Researcher: A tryptophan lies in a loop beside the helices of this site on a STAS domain-containing protein from Actinocrinis. The binder is a nanobody, numbered sequentially rather than by an antibody scheme.

Target sequence: MSGSTRKDTLVLTTTNEPPGLSVSGVLDIPDVDAFSLALHEAATRVEGNVSVDLSGLRAACAEGLLAMVNAARRLASEDRQLIARSLSTPQRQLLKLAGWDRAPGLVVAE

Starting nanobody: DVQLVESGGGLVQPGGSLRLSCAASESLLSLLLIAWYRQGPGEQRELVAVIFIGGRPGYADSVKGRFTISRDNAKNMVYLLMSNLRPEDTAVYYCNRDDMEPWGQGTQVTVSS

The predicted pose of the binder on its target:
Amino acid sequence: MSGSTRKDTLVLTTTNEPPGLSVSGVLDIPDVDAFSLALHEAATRVEGNVSVDLSGLRAACAEGLLAMVNAARRLASEDRQLIARSLSTPQRQLLKLAGWDRAPGLVVAE
Amino acid sequence: DVQLVESGGGLVQPGGSLRLSCAASESLLSLLLIAWYRQGPGEQRELVAVIFIGGRPGYADSVKGRFTISRDNAKNMVYLLMSNLRPEDTAVYYCNRDDMEPWGQGTQVTVSS
């Protein structure tokens, strides 16, 4: 019990092919500001769409998912998209119940 | 970390009603939402309902129109009022902040004649 890994450190990695961000570990409330900044930096680095690979993301708070949705909305104002790849089943369910799956600029992909 | 404790489960006949409670150890105002999940025998845990900090609810299609989620910020409580219960609603029900560890022990709901 004590000393077991209940929560991994969030790791954010810039990607180039496709351009964007790779996310692993656990995205909890204290991490949301860092995640928001990384999304902004990824969007600033390129002029096209931003790909977010979530395959390494084991858990995410709703606040973190909302930060990604808001990044997608900002990209939509520039005719760009945030492509969220490999969202888990629980994360997809939350997006649907929250109505975020249809946010402008968000593409939920493999 | 916020600890969430479920209660209010029981045995009920089809068509009956039951109200589940979720007691939070800290202020609910620190969280964007609280959710109810359920897990039937041999099944994966599924999202049933959410309630946002501002009070807006969301429901899975399987329970829409039958279940009502609500919150009482002063008491740090979230409730799930379940109406017109069916045998397929039989499950252990959990409240959680958004599919994040730790999970509570849950509360058993059994719908049987």

Modeller: Every structure and binding effect here is a computed prediction, with no laboratory measurement behind it.

Researcher: Binder Leu32, in CDR1, packs against target Ala62, Glu63, Leu66 and Trp100, with a backbone hydrogen bond to Glu63. Does Leu32Val retain, exceed or fall short of the starting design's binding?

Modeller: It is predicted to fall far short. Valine keeps Ala62 and Glu63 but seems too short to reach the hydrophobic Leu66 and Trp100.

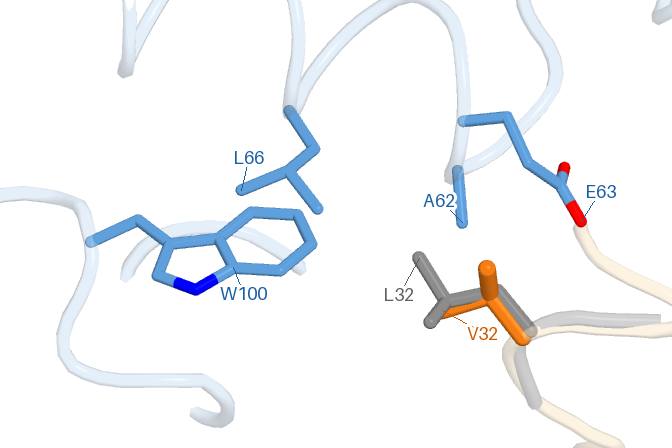
Leu32Val near target Ala62, Glu63, Leu66 and Trp100, with the old side chain gray, the new one orange and target residues blue. Dashes in these pictures mark polar contacts in a single prediction; some don't hold up in repeat predictions, and the text doesn't count them.

Researcher: Met100, in the binder's CDR3, lies against target Asp28, Ala59 and Ala60. If Met100Gln were the only difference, would binding stay the same?

Modeller: No, predicted binding drops sharply. Glutamine hydrogen-bonds to the backbone of Ala60, apparently poor compensation for the lost packing.

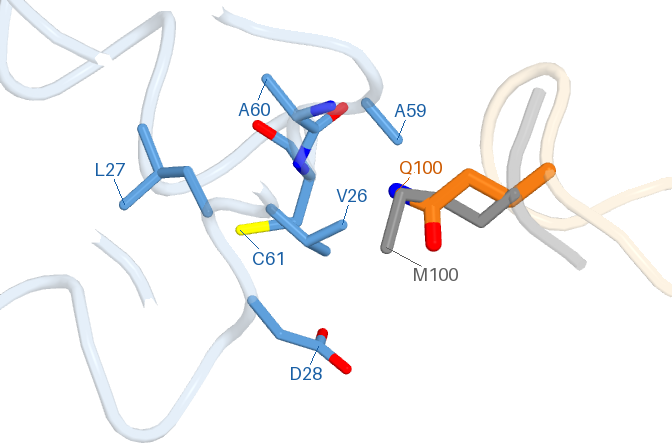
Met100Gln near target Asp28, Ala59 and Ala60.

Researcher: Would Leu32Met, replacing the leucine beside target Leu66 and Trp100, be a step backward?

Modeller: Yes, a large one in the prediction. Methionine touches Ala62, Glu63 and Trp100 but loses Leu66 and the hydrogen bond, suggesting that shape matters as well as hydrophobicity.

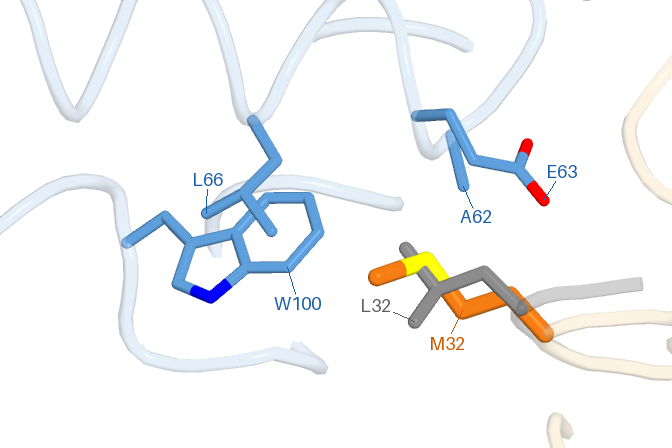
Leu32Met near target Ala62, Glu63, Leu66 and Trp100.

Researcher: That leucine also touches target Glu63. How does Leu32Arg compare with the running best?

Modeller: Its computed binding is much weaker. Arginine packs against Ala62, Glu63 and Leu66 without forming a salt bridge, and Trp100 and the hydrogen bond are lost. Binder Arg56 picks up target Ala98, but leucine's fit seems to count for more.

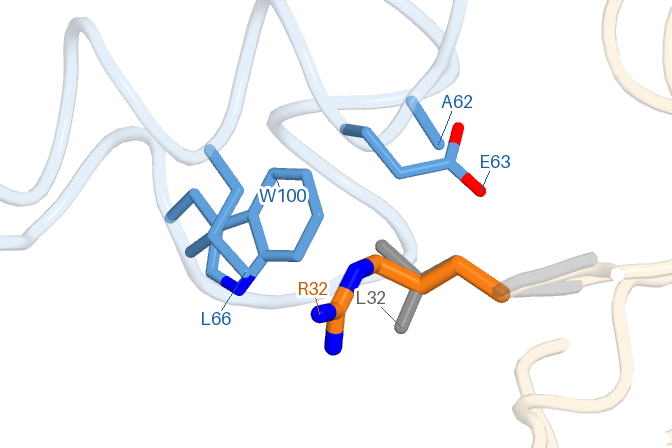
Leu32Arg near target Ala62, Glu63, Leu66 and Trp100.

Researcher: Binder Asp99, in CDR3, rests on target Pro90. With Asp99Ala alone, is binding unchanged?

Modeller: No, it is predicted to increase, and this candidate becomes the running best. Alanine only grazes Ala59 and Pro90, while binder Leu47 gains a backbone hydrogen bond to target Gln93. Removing a charge from beside a nonpolar ring probably helps.

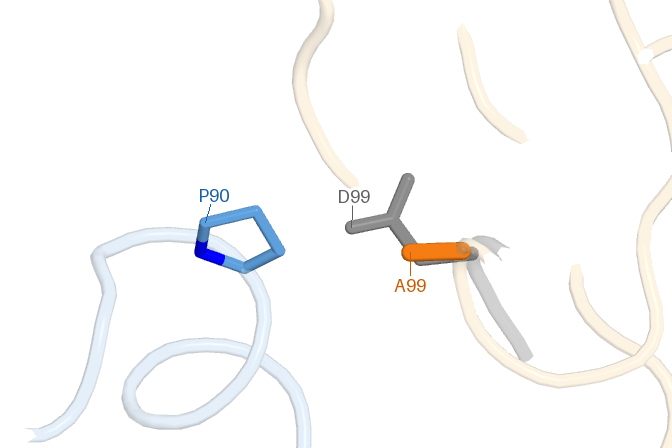
Asp99Ala near target Pro90.

Researcher: Would Ala99Leu, enlarging that light contact with target Ala59 and Pro90, be a step backward?

Modeller: Yes, modelled binding worsens, so alanine stays. Leucine finds no stable contact, perhaps because the spot suits only a small side chain.

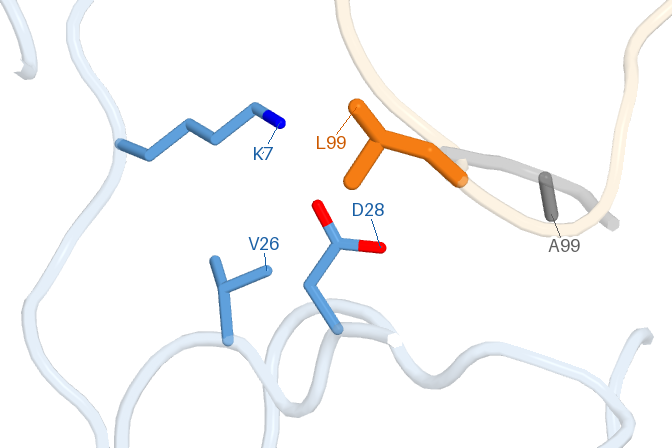
Ala99Leu with target Lys7, Val26 and Asp28, the old binder laid onto the new pose.

Researcher: Met100 still covers target Asp28, Ala59 and Ala60. Does Met100Glu match, beat or trail the running best?

Modeller: It trails badly in the prediction. Glutamate makes no lasting contact, and binder Asp98 loses target Cys61. Repulsion from Asp28 probably compounds the lost packing.

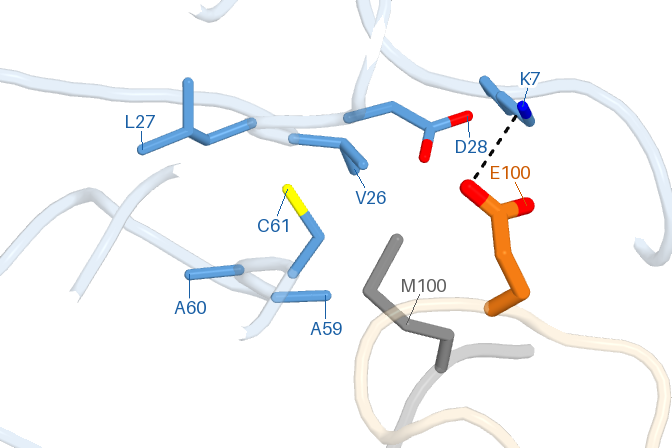
Met100Glu near target Asp28, Ala59, Ala60 and Cys61.

Researcher: Binder Leu33, in CDR1, touches target Ala62 and Leu94. Would Leu33Asn leave binding as it is?

Modeller: No, a steep fall is predicted. Asparagine merely brushes Ala62 and Glu63, and binder Leu32 loses its hold on both. Binder Val50 and Phe52 gain target Leu94, and Met100 gains target Val26, but a polar amide seems ill suited to this nonpolar patch.

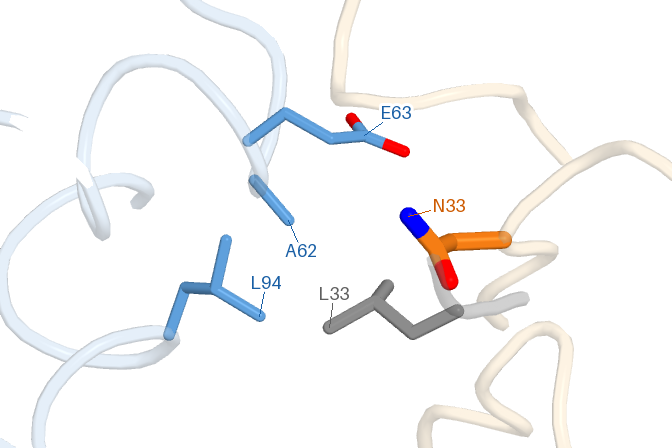
Leu33Asn near target Ala62, Glu63 and Leu94.

Researcher: Binder Arg97, in CDR3, forms a salt bridge with target Asp28, close to the similarly charged Lys7. Is Arg97Tyr a setback?

Modeller: Yes, expected binding is far weaker. Tyrosine hydrogen-bonds to Asp28 and packs against it and Ile29. Other contacts shift: binder Asp1 pairs with target Lys7, for instance, while binder Asp61 loses target Lys96. The missing Asp28 salt bridge is a likely cause, though the rearrangement clouds that.

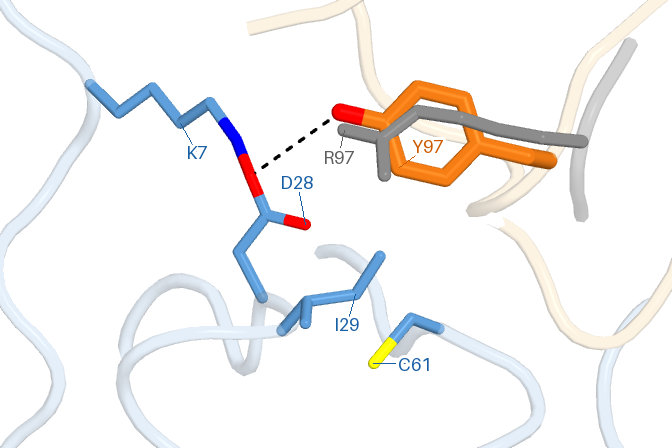
Arg97Tyr near target Lys7, Asp28, Ile29 and Cys61.

Researcher: Binder Val50, in CDR2, sits against target Leu97. Does Val50Tyr retain, exceed or fall short of the running best's binding?

Modeller: It is predicted to fall far short, and no reliable pose emerges. The ring may be too bulky, but there are no trustworthy contacts to confirm that.

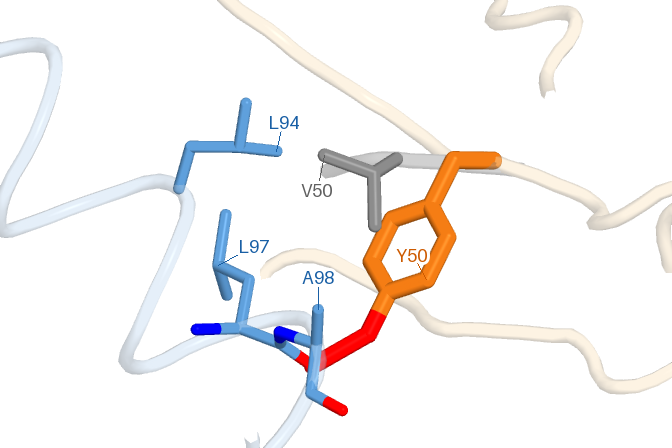
Val50Tyr near target Leu94, Leu97 and Ala98.

Researcher: Binder Ser30, in CDR1, only skims target Ile29 and Glu63. With Ser30Gly, would binding remain the same?

Modeller: Yes, about the same in the model, and serine stays. Glycine skims the same residues, so the hydroxyl seems to add little.

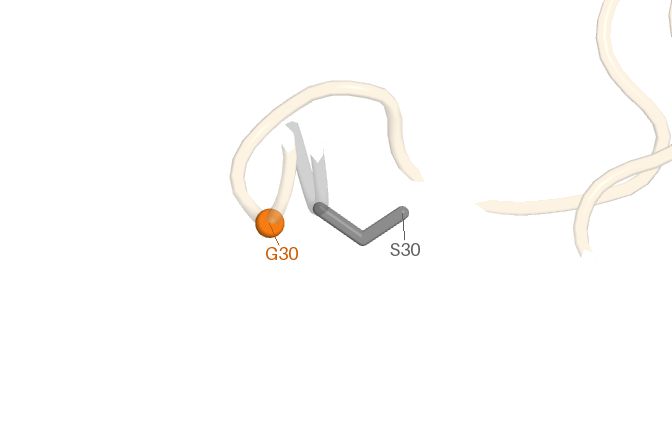
Ser30Gly, with no target residue close enough to draw.

Researcher: Binder Tyr59, in CDR2, makes faint contact with target Leu97. Would Tyr59Phe be a step backward?

Modeller: No, predicted binding more or less stands still, and tyrosine stays. Phenylalanine keeps the faint contact, so this hydroxyl also looks dispensable.

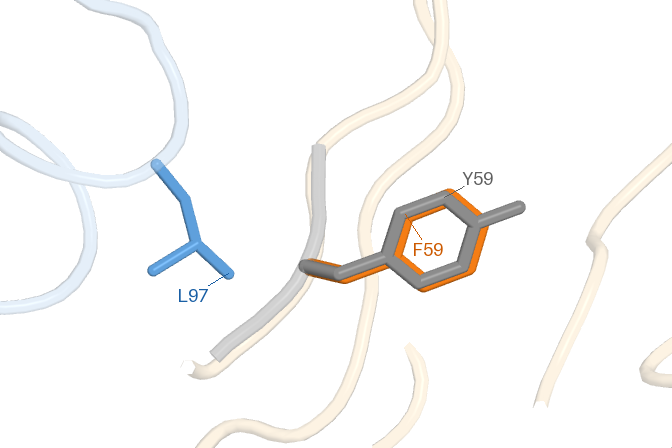
Tyr59Phe near target Leu97.

Researcher: Where does Met100Arg, replacing the methionine over target Asp28, Ala59 and Ala60, stand against the running best?

Modeller: Below it in predicted binding. Arginine forms a salt bridge with Asp28 but gives up the packing. Charge pairing may soften the loss, yet every replacement so far points to methionine's nonpolar contact being worth more.

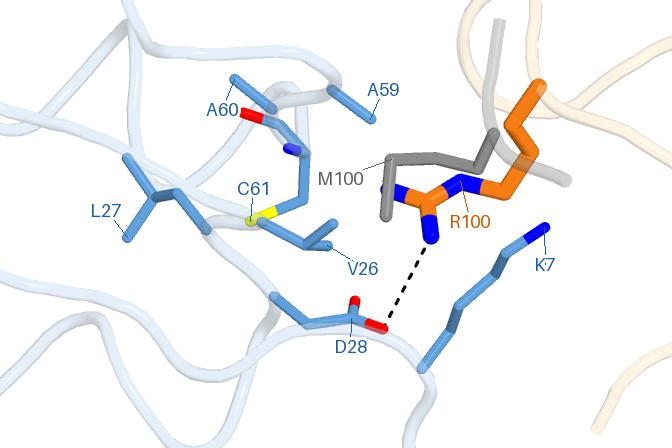
Met100Arg near target Asp28, Ala59 and Ala60.

Researcher: Binder Gly58, in CDR2, is just within reach of target Leu97. If Gly58Tyr were the only change, would binding hold?

Modeller: No, it is predicted to drop greatly, with no dependable pose. The ring may lack room, or the backbone may need glycine, but the contacts cannot tell us which.

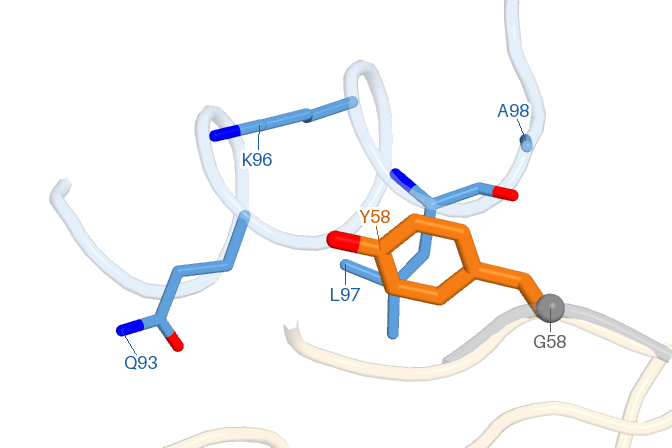
Gly58Tyr with target Gln93, Lys96, Leu97 and Ala98, the variant laid onto the earlier pose.

Researcher: Binder Arg56, in CDR2, hydrogen-bonds to the backbone of target Ala98. Does Arg56Trp set the binder back?

Modeller: Yes, computed binding weakens. Tryptophan settles on nothing, so the hydrogen bond seems to be lost for no return.

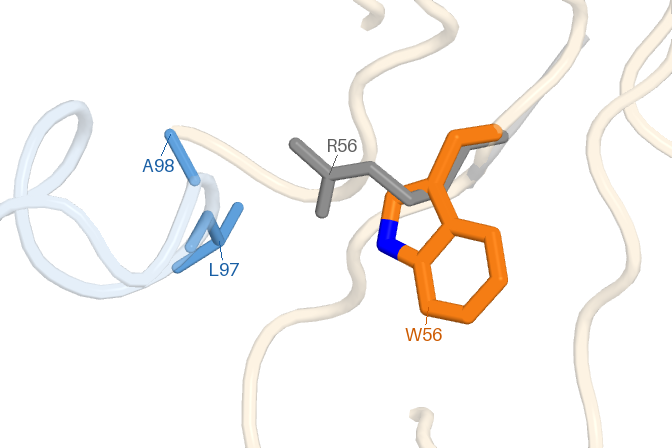
Arg56Trp near target Leu97 and Ala98.

Researcher: Binder Glu101, in CDR3, hardly reaches target Lys7. Does Glu101Ile retain, exceed or fall short of the running best's binding?

Modeller: It is predicted to exceed it, and the mutation is carried forward. Isoleucine has no consistent contact in this candidate, so contacts don't explain the gain. Less negative charge facing target Asp28's loop is one possibility.

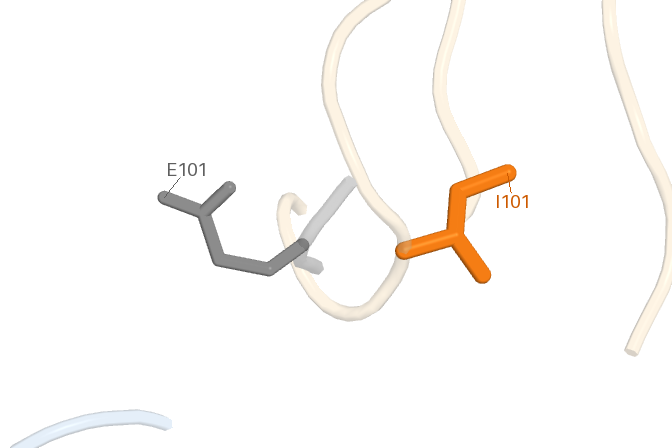
Glu101Ile, the old binder laid onto the new pose, with no target residue close enough to draw.

Researcher: Binder Asp98, in CDR3, packs against target Cys61 and Ala62, hydrogen-bonds to Ala62's backbone and lies near the acidic Glu63. With Asp98Gly, would binding stay the same?

Modeller: No, it is predicted to rise, making this the running best. Glycine lightly touches target Ala60, Cys61, Ala62 and Leu94. Binder Arg97 and Ala99 gain backbone-to-backbone hydrogen bonds with target Ala62 and Ala60 respectively. Binder Tyr37 reaches target Pro90, though the salt bridge from binder Asp61 to target Lys96 goes. Glycine probably relieves repulsion and lets the backbones meet.

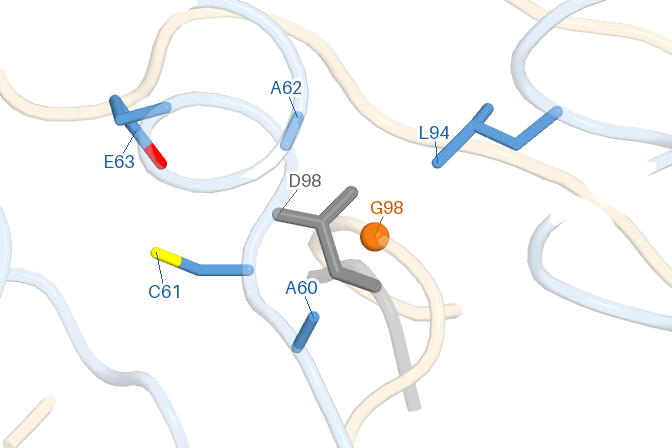
Asp98Gly near target Ala60, Cys61, Ala62, Glu63 and Leu94.

Researcher: Which candidate is best overall?

Modeller: The one combining Asp98Gly, Asp99Ala and Glu101Ile. It is predicted to bind far better than the start, with a confidently modelled interface in which Ile101 now packs against target Val26, Arg58 and Ala59.

Final nanobody: DVQLVESGGGLVQPGGSLRLSCAASESLLSLLLIAWYRQGPGEQRELVAVIFIGGRPGYADSVKGRFTISRDNAKNMVYLLMSNLRPEDTAVYYCNRGAMIPWGQGTQVTVSS

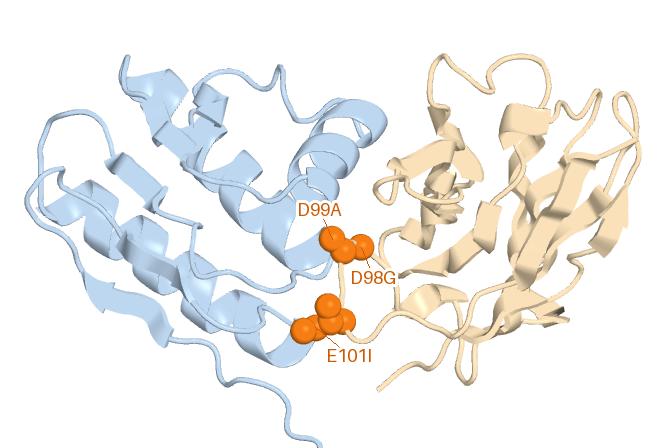
The final complex, target pale blue and binder pale orange, with side chains that differ from the start as orange spheres.

Researcher: What does this target want from a binder?

Modeller: The predictions favor well-fitted nonpolar side chains: binder Leu32 against target Leu66 and Trp100, Leu33 against target Ala62 and Leu94, and Met100 against target Ala59 and Ala60. Binder Leu47, Val50 and Phe52 cover the stretch from target Gln93 to Trp100. Arginine is favored at binder position 97, pairing with target Asp28, and at 56, where it can reach the backbone of target Ala98.

In CDR3, they favor glycine at 98 and alanine at 99, with the binder's backbone bonding to the target's, and isoleucine over glutamate at 101. They argue against acidic residues at binder positions 98 to 101, polar replacements at 32, 33 and 100, and added bulk at 50, 58 and 99.